Changing a minibinder against an Agathobacter rectalis acyltransferase

The surface the binder covers lies at the start of the acyltransferase sequence shown here. It is mostly loop, with a glycine-rich stretch leading into a short strand and then a proline and a tryptophan. The 63-residue binder lays its second strand along the target's backbone and brings its first helix against the flanking loops. Every structure and binding effect described here is a computed prediction, and none is measured.

Target sequence: MKINRHAIIHGGGEIRSPWNVVIGNSVIGVGAILDGRNGIEIEDDVVLATGVWIWTEEHDAEDPYFRVLDKGGKVIIKRHVWIGNRVVILPKITVNEGAVLAASSVVTKDCDSFTMYGGVPAKEIHKRNNQLKYSNVTKGVWPLY

Starting binder: MDDPRKRTVTFRDLRTGEVSSLTLYDDNALVSAKAIEAFLELIANMLANGFEILRLRLERLRQ

Backbone model:
């Protein structure tokens, strides 16, 4: 596991296959499940709120014994993403820079930059202001967990 | 009986006094070098970021 020296990782959670998990200068909120079996990369300035689940392995629902048959894949969370409480992210998902995932969403497809998503399955709610300014005030000043 | 693939750290957040735990899980290897290194790296990160380690739980039976 590669962890940025300033990353904040709160408890109550679990990390599977931790050697496949890379965490930038970001905040991992309480109760997170990080399934690293097929890789997780979390870039800088990301906030996972409480109870976020990231899955990278999936059993094949069309298999009579529900075997793992190439359904899994890496999850990438790019910089300046906010993931709301109890969001679930499925395998093979990229959440692009500045996306926001509303609480209790289930993310089944890639998320566009600076776009807010919500629901089950998550759908675009609206585009964010892409002229956002990121100050030199460091992450961790305002915990969002 | 504890699962030998699990490594748990119990810690206090020195900013709030809150006690919590985090578990690392190794699906494919018992006591592998990379799993141990991941656990030690987590501990080092916590010590650097305002956590106090209270308990480490490794491959042991409950008493």
């Amino acid at each position: 596991m590669k962890i940025n020296r300033h990353a904040i990782i709160h408890g109550g959670g679990e990390i599977r296959s931790p050697w496949n998990v890379v965490i930038g200068n970001s905040v991992i909120g309480v109760g997170a499940i990080l399934d690293g079996r097929n890789g997780i990369e979390i870039e800088d300035d990301v906030v996972l709120a409480t109870g976020v689940w990231i899955w990278t392995e999936e059993h094949d629902a069309e298999d009579p014994y529900f075997r793992v048959l190439d359904k899994g894949g890496k999850v990438i969370i790019k910089r300046h993403v906010w993931i709301g409480n109890r969001v679930v992210i499925l395998p093979k998902i990229t959440v692009n820079e500045g996306a926001v995932l509303a609480a209790s969403s289930v993310v089944t497809k890639d998320c566009d930059s600076f776009t807010m998503y919500g629901g089950v399955p998550a759908k675009e709610i609206h585009k964010r202001n892409n002229q956002l300014k990121y100050s030199n005030v460091t992450k961790g000043v305002w915990p969002l967990y | 009986m504890d699962d030998p693939r699990k490594r748990t750290v119990t810690f206090r957040d020195l900013r709030t006094g809150e006690v919590s735990s985090l578990t690392l899980y190794d699906d494919n290897a018992l006591v592998s070098a990379k799993a141990i290194e991941a656990f030690l790296e987590l501990i080092a990160n916590m010590l650097a970021n305002g956590f106090e380690i209270l308990r480490l739980r490794l491959e042991r039976l409950r008493q």

Each round alters the parent, meaning the best design so far, and is compared with it.

Round 1 tries Leu24Phe on the binder's second strand, where the leucine nestles against the target's Met1, Ile15 and Pro18. Set against the parent, the variant is predicted to bind less well, and it is dropped. It has no reliable docked structure. Both side chains are hydrophobic, so the likely problem is shape, with a rigid ring fitting poorly where the smaller leucine sits.

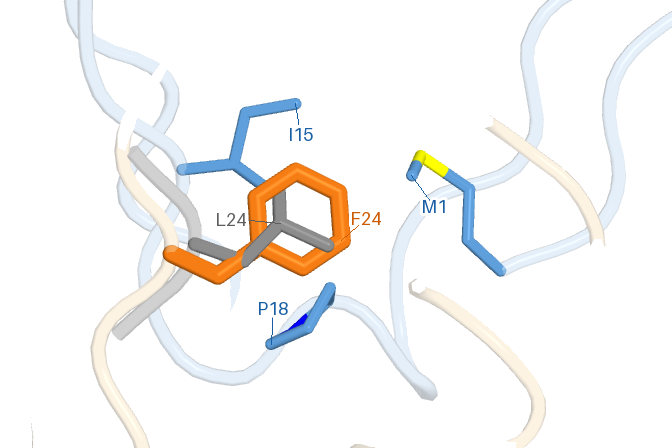
Leu24Phe beside target Met1, Ile15 and Pro18, with the old side chain gray, the new one orange and target residues blue. Only one of the repeated predictions is pictured each time, with dashes for its possible hydrogen bonds; the discussion ignores those that don't recur across predictions.

Round 2 pairs Ala35Asn/Phe51Leu. The helix alanine lies against target Trp19, and the phenylalanine, on the third strand, against target Ile8. Our model suggests that the pair hinders recognition, so the parent stays. The variant's placement is uncertain. A polar amide may sit badly against the tryptophan ring, or leucine may cover Ile8 less well.

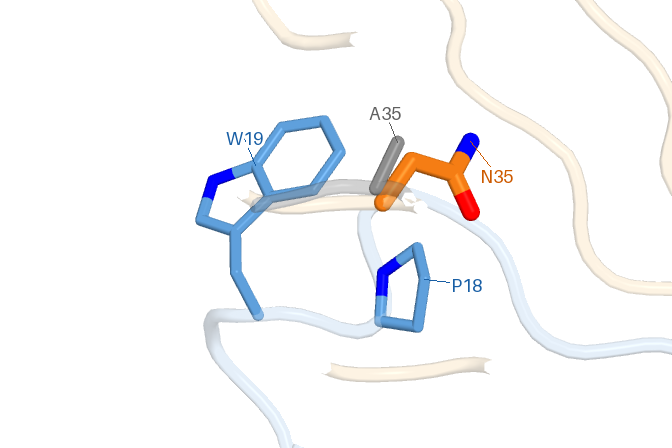
Ala35Asn with target Pro18 and Trp19.

Round 3 makes Arg15Glu/Ser20Pro. The loop arginine only grazes target Ile8 and His10, while the strand serine touches target Gly11 and hydrogen bonds to the backbone of Gly12. With these changes, predicted binding weakens sharply, and both are discarded. No dependable complex emerges. Proline lacks both a hydroxyl and a backbone NH and tends to distort strands, which makes it the likelier cause, though the charge reversal may contribute.

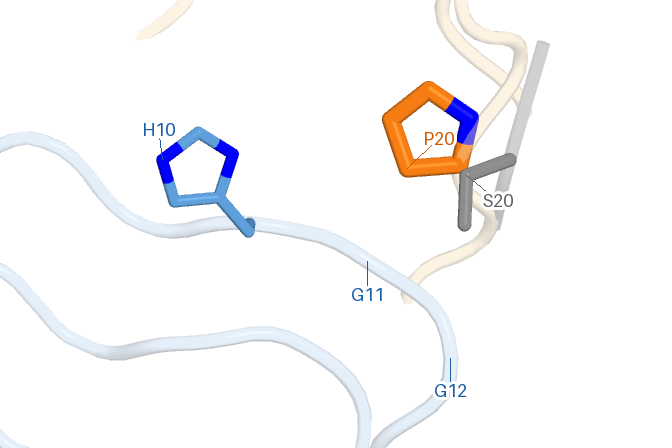
Ser20Pro, overlaid on the parent's pose, with target His10, Gly11 and Gly12.

Round 4 alters the helix with Glu41Gln/Asn45Ile. The glutamate hydrogen bonds to the backbone of target Lys2. The asparagine rests on target Ile3 and bonds to the backbone of Asn4 and Ala7. The variant's modelled affinity is far lower than the parent's, and it is set aside. Its docking is unresolved. Glutamine can still form hydrogen bonds but an isoleucine side chain cannot, so losing the amide at 45 plausibly matters more.

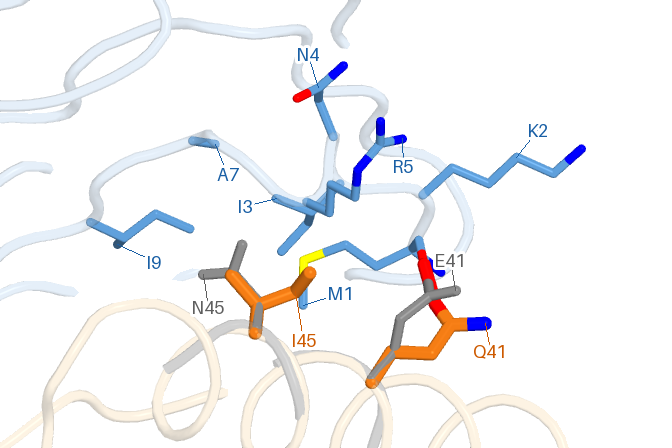
Glu41Gln/Asn45Ile with target Lys2, Ile3, Asn4 and Ala7.

Round 5 tests Ser20Leu/Asn49Gln. The serine is the one bonded to target Gly12. The asparagine, in the loop after the helix, bonds to the backbone of target Arg5 and touches His6 and Ile8. Against the parent, computed binding is much inferior, and neither change is kept. The model cannot place this variant with confidence. Leucine removes a hydroxyl and glutamine pushes the amide one carbon farther out, so either could spoil a close polar fit.

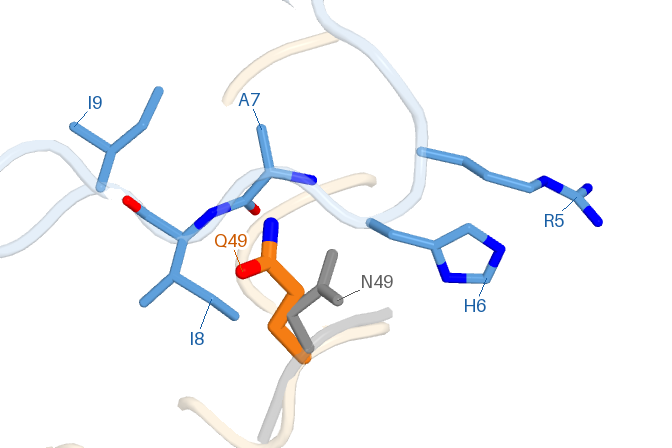
Asn49Gln, overlaid on the parent's pose, with target Arg5, His6 and Ile8.

Round 6 combines Asp27Asn/Asn49Arg. The loop aspartate forms a salt bridge with target Arg16 and touches Arg37, and Asn49 holds the backbone of target Arg5. The model suggests that recognition is severely hindered, leaving the parent in place. There is no trustworthy structure to inspect. Removing a negative charge and adding a long positive side chain, both near target arginines, may be unfavorable.

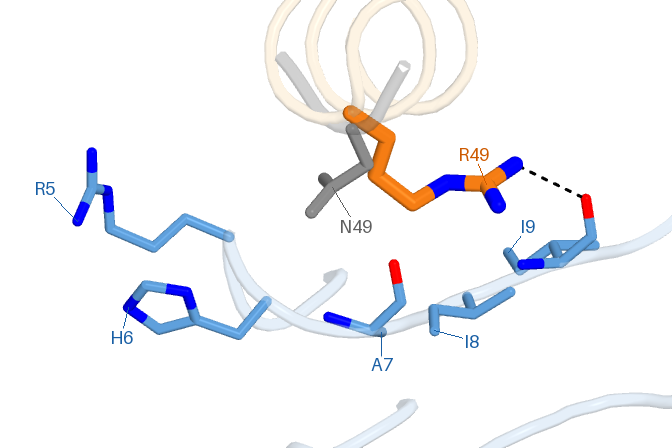
Asn49Arg with target Arg5, His6 and Ile8.

Round 7 brings Arg15Thr/Ala38Val. The arginine makes only glancing contact with target Ile8 and His10, while the helix alanine sits against target Met1 and Pro18. With this pair, binding is expected to weaken, and it goes no further. The binding geometry is uncertain. Branched valine is less comfortable in a helix and may crowd this spot, but its effect is not separated from the threonine's.

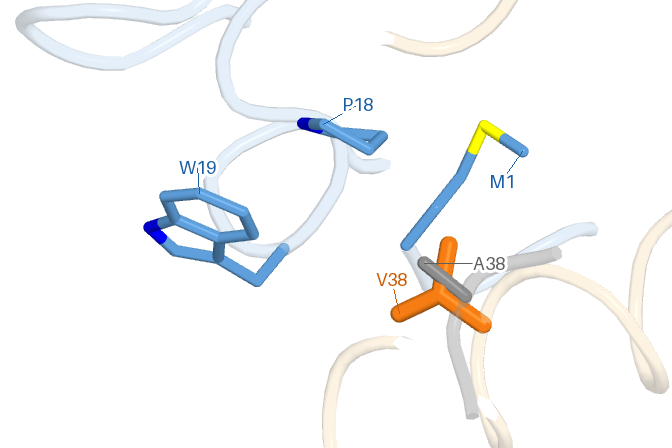
Ala38Val with target Met1, Pro18 and Trp19.

Round 8 makes Asp26Val at the end of the second strand, where the aspartate touches target Trp19. Predicted affinity is lower than the parent's, so the aspartate stays. Valine reaches target Pro18 as well as Trp19, but binder Ala35 loses Trp19 and binder Asp27 loses its salt bridge to Arg16. The added hydrophobic contact seems to come at the cost of shifting its neighbors.

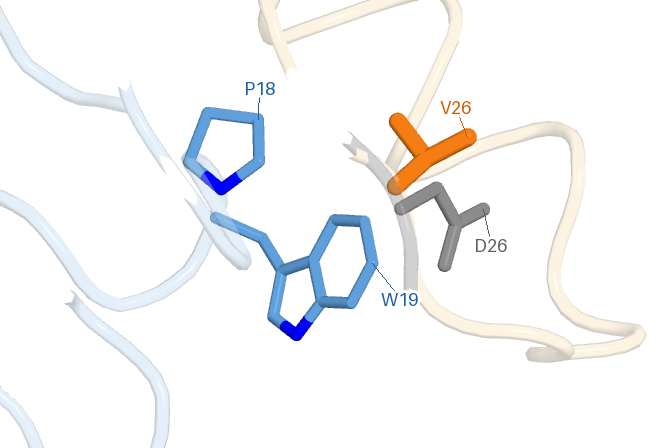
Asp26Val with target Pro18 and Trp19.

Round 9 tries Leu22Tyr/Ala38Val. The strand leucine lies on target Gly13, and the alanine on target Met1 and Pro18. Beside the parent, the variant is predicted to bind far less well and is rejected. It yields no convincing complex. The loss exceeds that of round 7, which also carries Val38, hinting that tyrosine is too bulky for the space beside the glycine-rich loop.

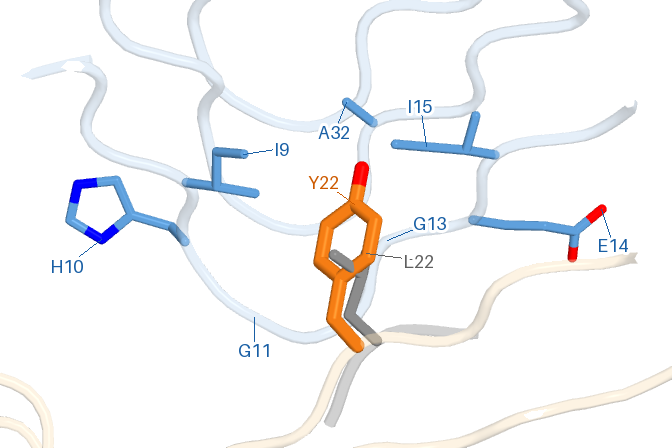
Leu22Tyr with target Ile9, His10, Gly11, Gly13 and Ile15.

Round 10 tests Tyr25Asn/Asp26Phe. The tyrosine lies across target Glu14 and Arg16 while its backbone pairs with Ile15 and Ser17, and the aspartate touches target Trp19. Our model suggests that recognition is essentially unaffected, and the parent is retained. Asn25 keeps the tyrosine's contacts and adds a hydrogen bond to Glu14, while Phe26 covers Pro18 and Trp19. Binder Thr23 gains target Glu14 and binder Ala29 gains Trp19, but binder Ser20 and Phe51 stop packing on Gly11 and Ile8, respectively. Gains at one end apparently offset losses at the other.

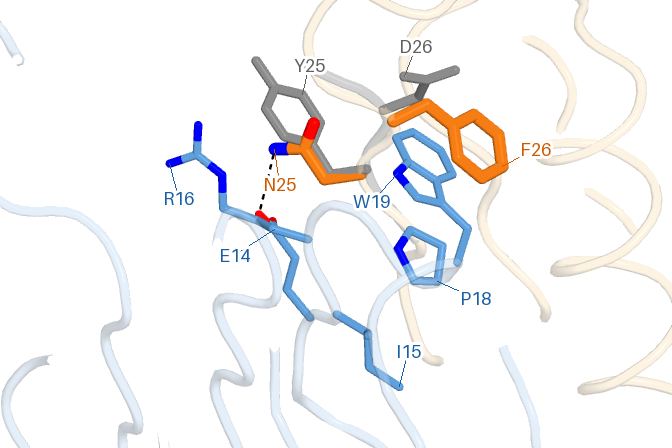
Tyr25Asn/Asp26Phe with target Glu14, Arg16, Pro18 and Trp19.

Round 11 pairs Leu22Ile/Glu41Phe. The leucine contacts target Gly13, and the glutamate bonds to the backbone of target Lys2. With these changes, modelled binding weakens, and the pair is dropped. No firm placement is found. Phenylalanine replaces a polar group with a large ring and isoleucine moves a branch toward the backbone, and this round alone cannot say which matters.

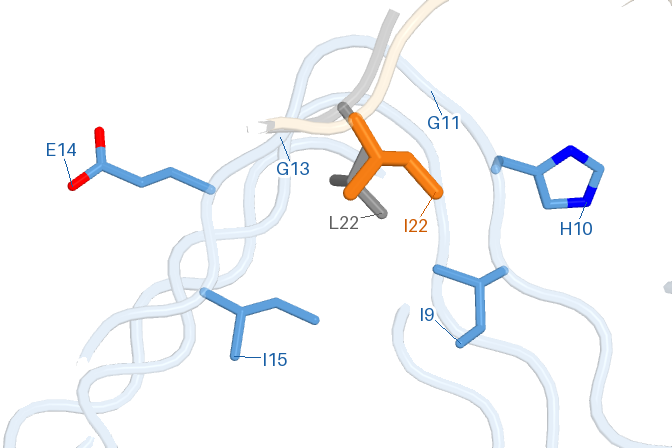
Leu22Ile with target Ile9, His10, Gly11 and Gly13.

Round 12 makes Thr23Tyr/Leu42Met. The threonine's backbone pairs with target Gly13 and Ile15, and the helix leucine rests on target Met1 and Ile3. The variant's expected affinity is lower than the parent's, and it is not carried on. Its contacts cannot be read reliably. Threonine favors strand geometry and leucine offers a compact hydrophobic surface, so either replacement might loosen the fit.

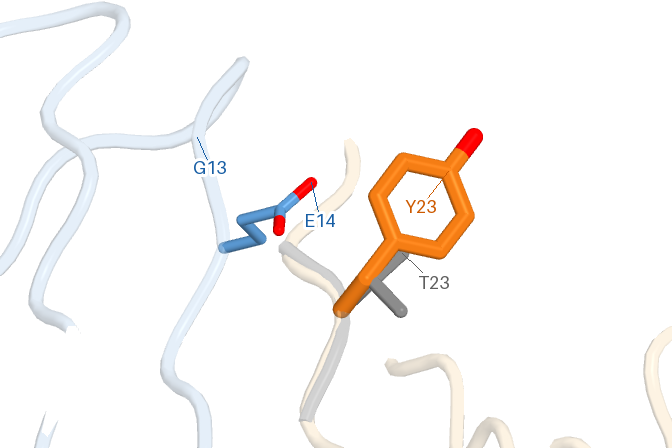
Thr23Tyr with target Gly13 and Glu14.

Round 13 combines Asp26Asn/Ala38Ser. The aspartate touches target Trp19, and the alanine target Met1 and Pro18. Set against the parent, the variant is predicted to bind better, and it becomes the new parent. Ser38 keeps the alanine's contacts and adds hydrogen bonds to the backbone of Met1 and Trp19. Asn26 stays on Trp19, joined by binder Asn28 and Val31. A small hydroxyl bridging two parts of the target is an attractive explanation, but the neutral amide at 26 may share the credit. Binder Asp27 loses its salt bridge here too, so that loss alone probably does not explain round 8.

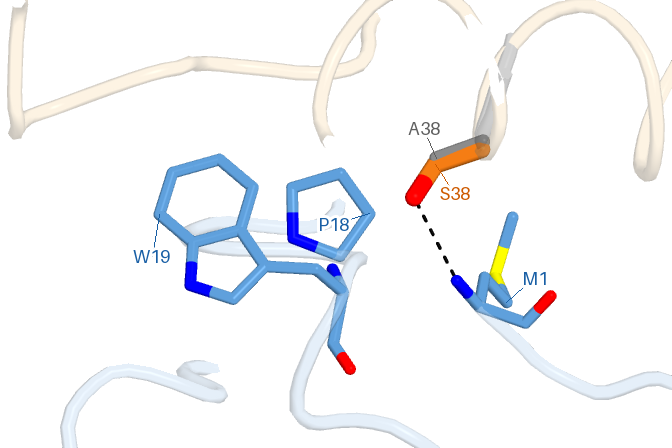
Ala38Ser with target Met1, Pro18 and Trp19.

Round 14 tries Arg5Glu on the binder's first strand, where the arginine has no lasting contact with the target. Our model suggests that it enhances recognition, and it is carried forward. The glutamate makes no stable contact either, and binder Phe51 loses target Ile8. The contacts do not explain the gain, though an effect on overall charge or on the binder's fold is possible.

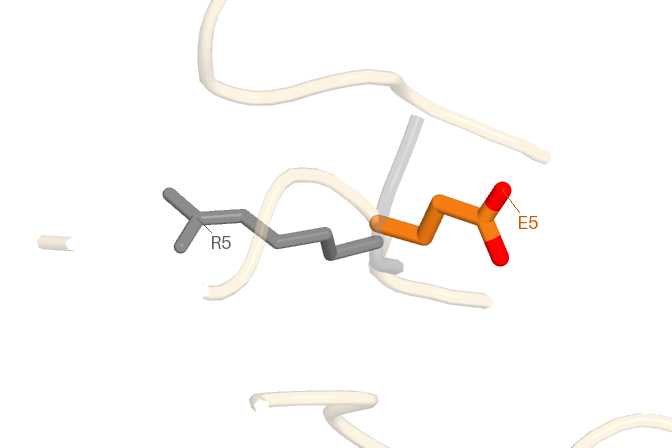
Arg5Glu on the binder, with no target residue near enough to draw.

Round 15 tests Ser38Glu, replacing the serine that touches target Met1 and Pro18 and bonds to the backbone of Met1 and Trp19. With this change, computed binding falls steeply, so serine stays. The variant has no well-defined position on the target. A long, charged side chain probably cannot fit a space that takes alanine or serine, which agrees with the predicted losses in both Val38 variants.

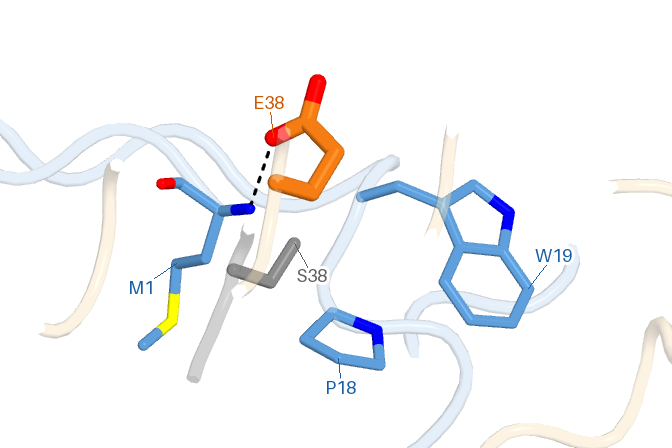
Ser38Glu with target Met1, Pro18 and Trp19.

Round 16 makes Leu22Ile/Val31Lys. The leucine lies on target Gly13, and the loop valine on target Trp19. The variant's predicted affinity is higher than the parent's, and both changes are adopted. Ile22 now meets target Ile9, His10 and Gly11, and Lys31 remains against Trp19. Isoleucine suits a strand, and lysine can lay its chain and positive charge along an aromatic ring, so either could help. The loss in round 11 may therefore stem from Phe41, although the parent differs between the two rounds.

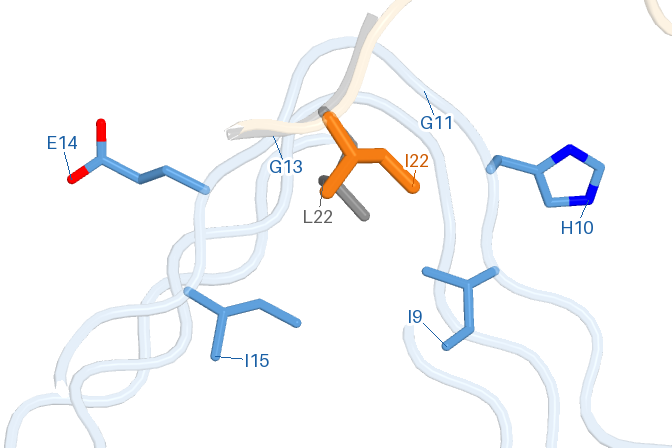
Leu22Ile with target Ile9, His10, Gly11 and Gly13.

Round 17 tries Leu14Lys/Glu41Val. The loop leucine has no consistent target contact, and in this parent the glutamate only brushes target Met1 and Ile3. Predicted binding is about the same as the parent's, and the changes are not kept. Lys14 makes no lasting contact, while Val41 settles on Ile3. Both positions seem peripheral in this design.

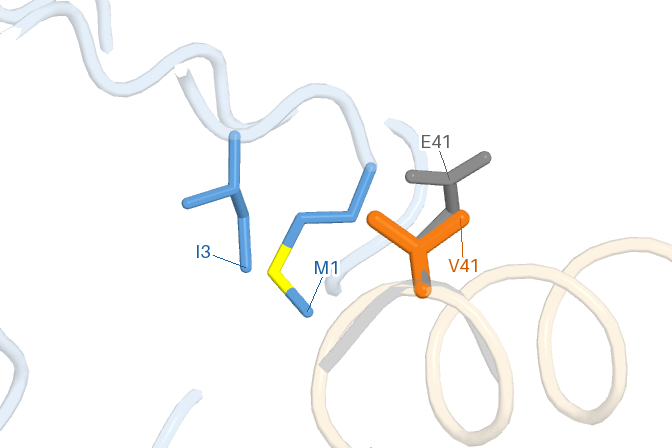
Glu41Val with target Met1 and Ile3.

The best design is the one from round 16, carrying Arg5Glu/Leu22Ile/Asp26Asn/Val31Lys/Ala38Ser. It has a confidently modelled interface and is predicted to bind far better than the starting binder.

Final binder: MDDPEKRTVTFRDLRTGEVSSITLYNDNALKSAKAIESFLELIANMLANGFEILRLRLERLRQ

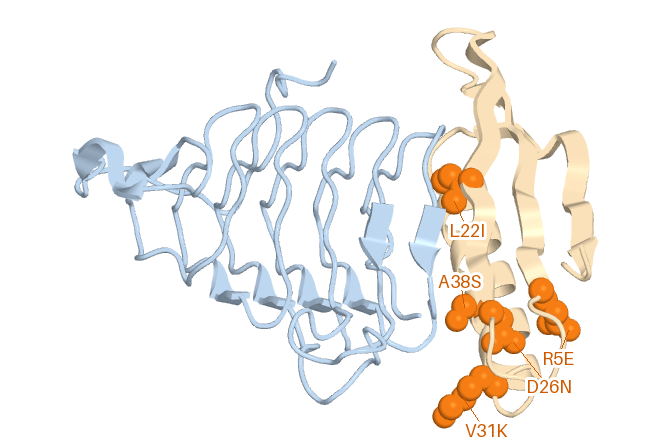
The final complex, with the target pale blue, the binder pale orange and the side chains that differ from the start as orange spheres.

The predictions favor a binder whose strand, at positions 21, 23 and 25, pairs with the backbone of target Gly12, Gly13, Ile15 and Ser17. Along it they favor serine at 20 and medium aliphatic side chains at 22 and 24, with Leu24 against target Ile15 and Pro18. Target Trp19 is best served by a surround of binder Asn26, Asn28, Lys31, Lys34 and Ala35. Position 38 calls for a small side chain, with serine able to bond to target Met1 and Trp19. Binder Leu42 covers target Ile3, and the short amides of Asn45 and Asn49 hold the target backbone at Asn4, Arg5 and Ala7.

The clearest things to avoid, each tested alone, are phenylalanine at 24, valine at 26 and glutamate at 38. Paired changes also argue, less directly, against proline or leucine at 20, tyrosine at 22, valine at 38 and replacing either Asn45 or Asn49. The salt bridge to target Arg16 appears dispensable, and glutamate at binder position 5 is favored for reasons the interface does not reveal.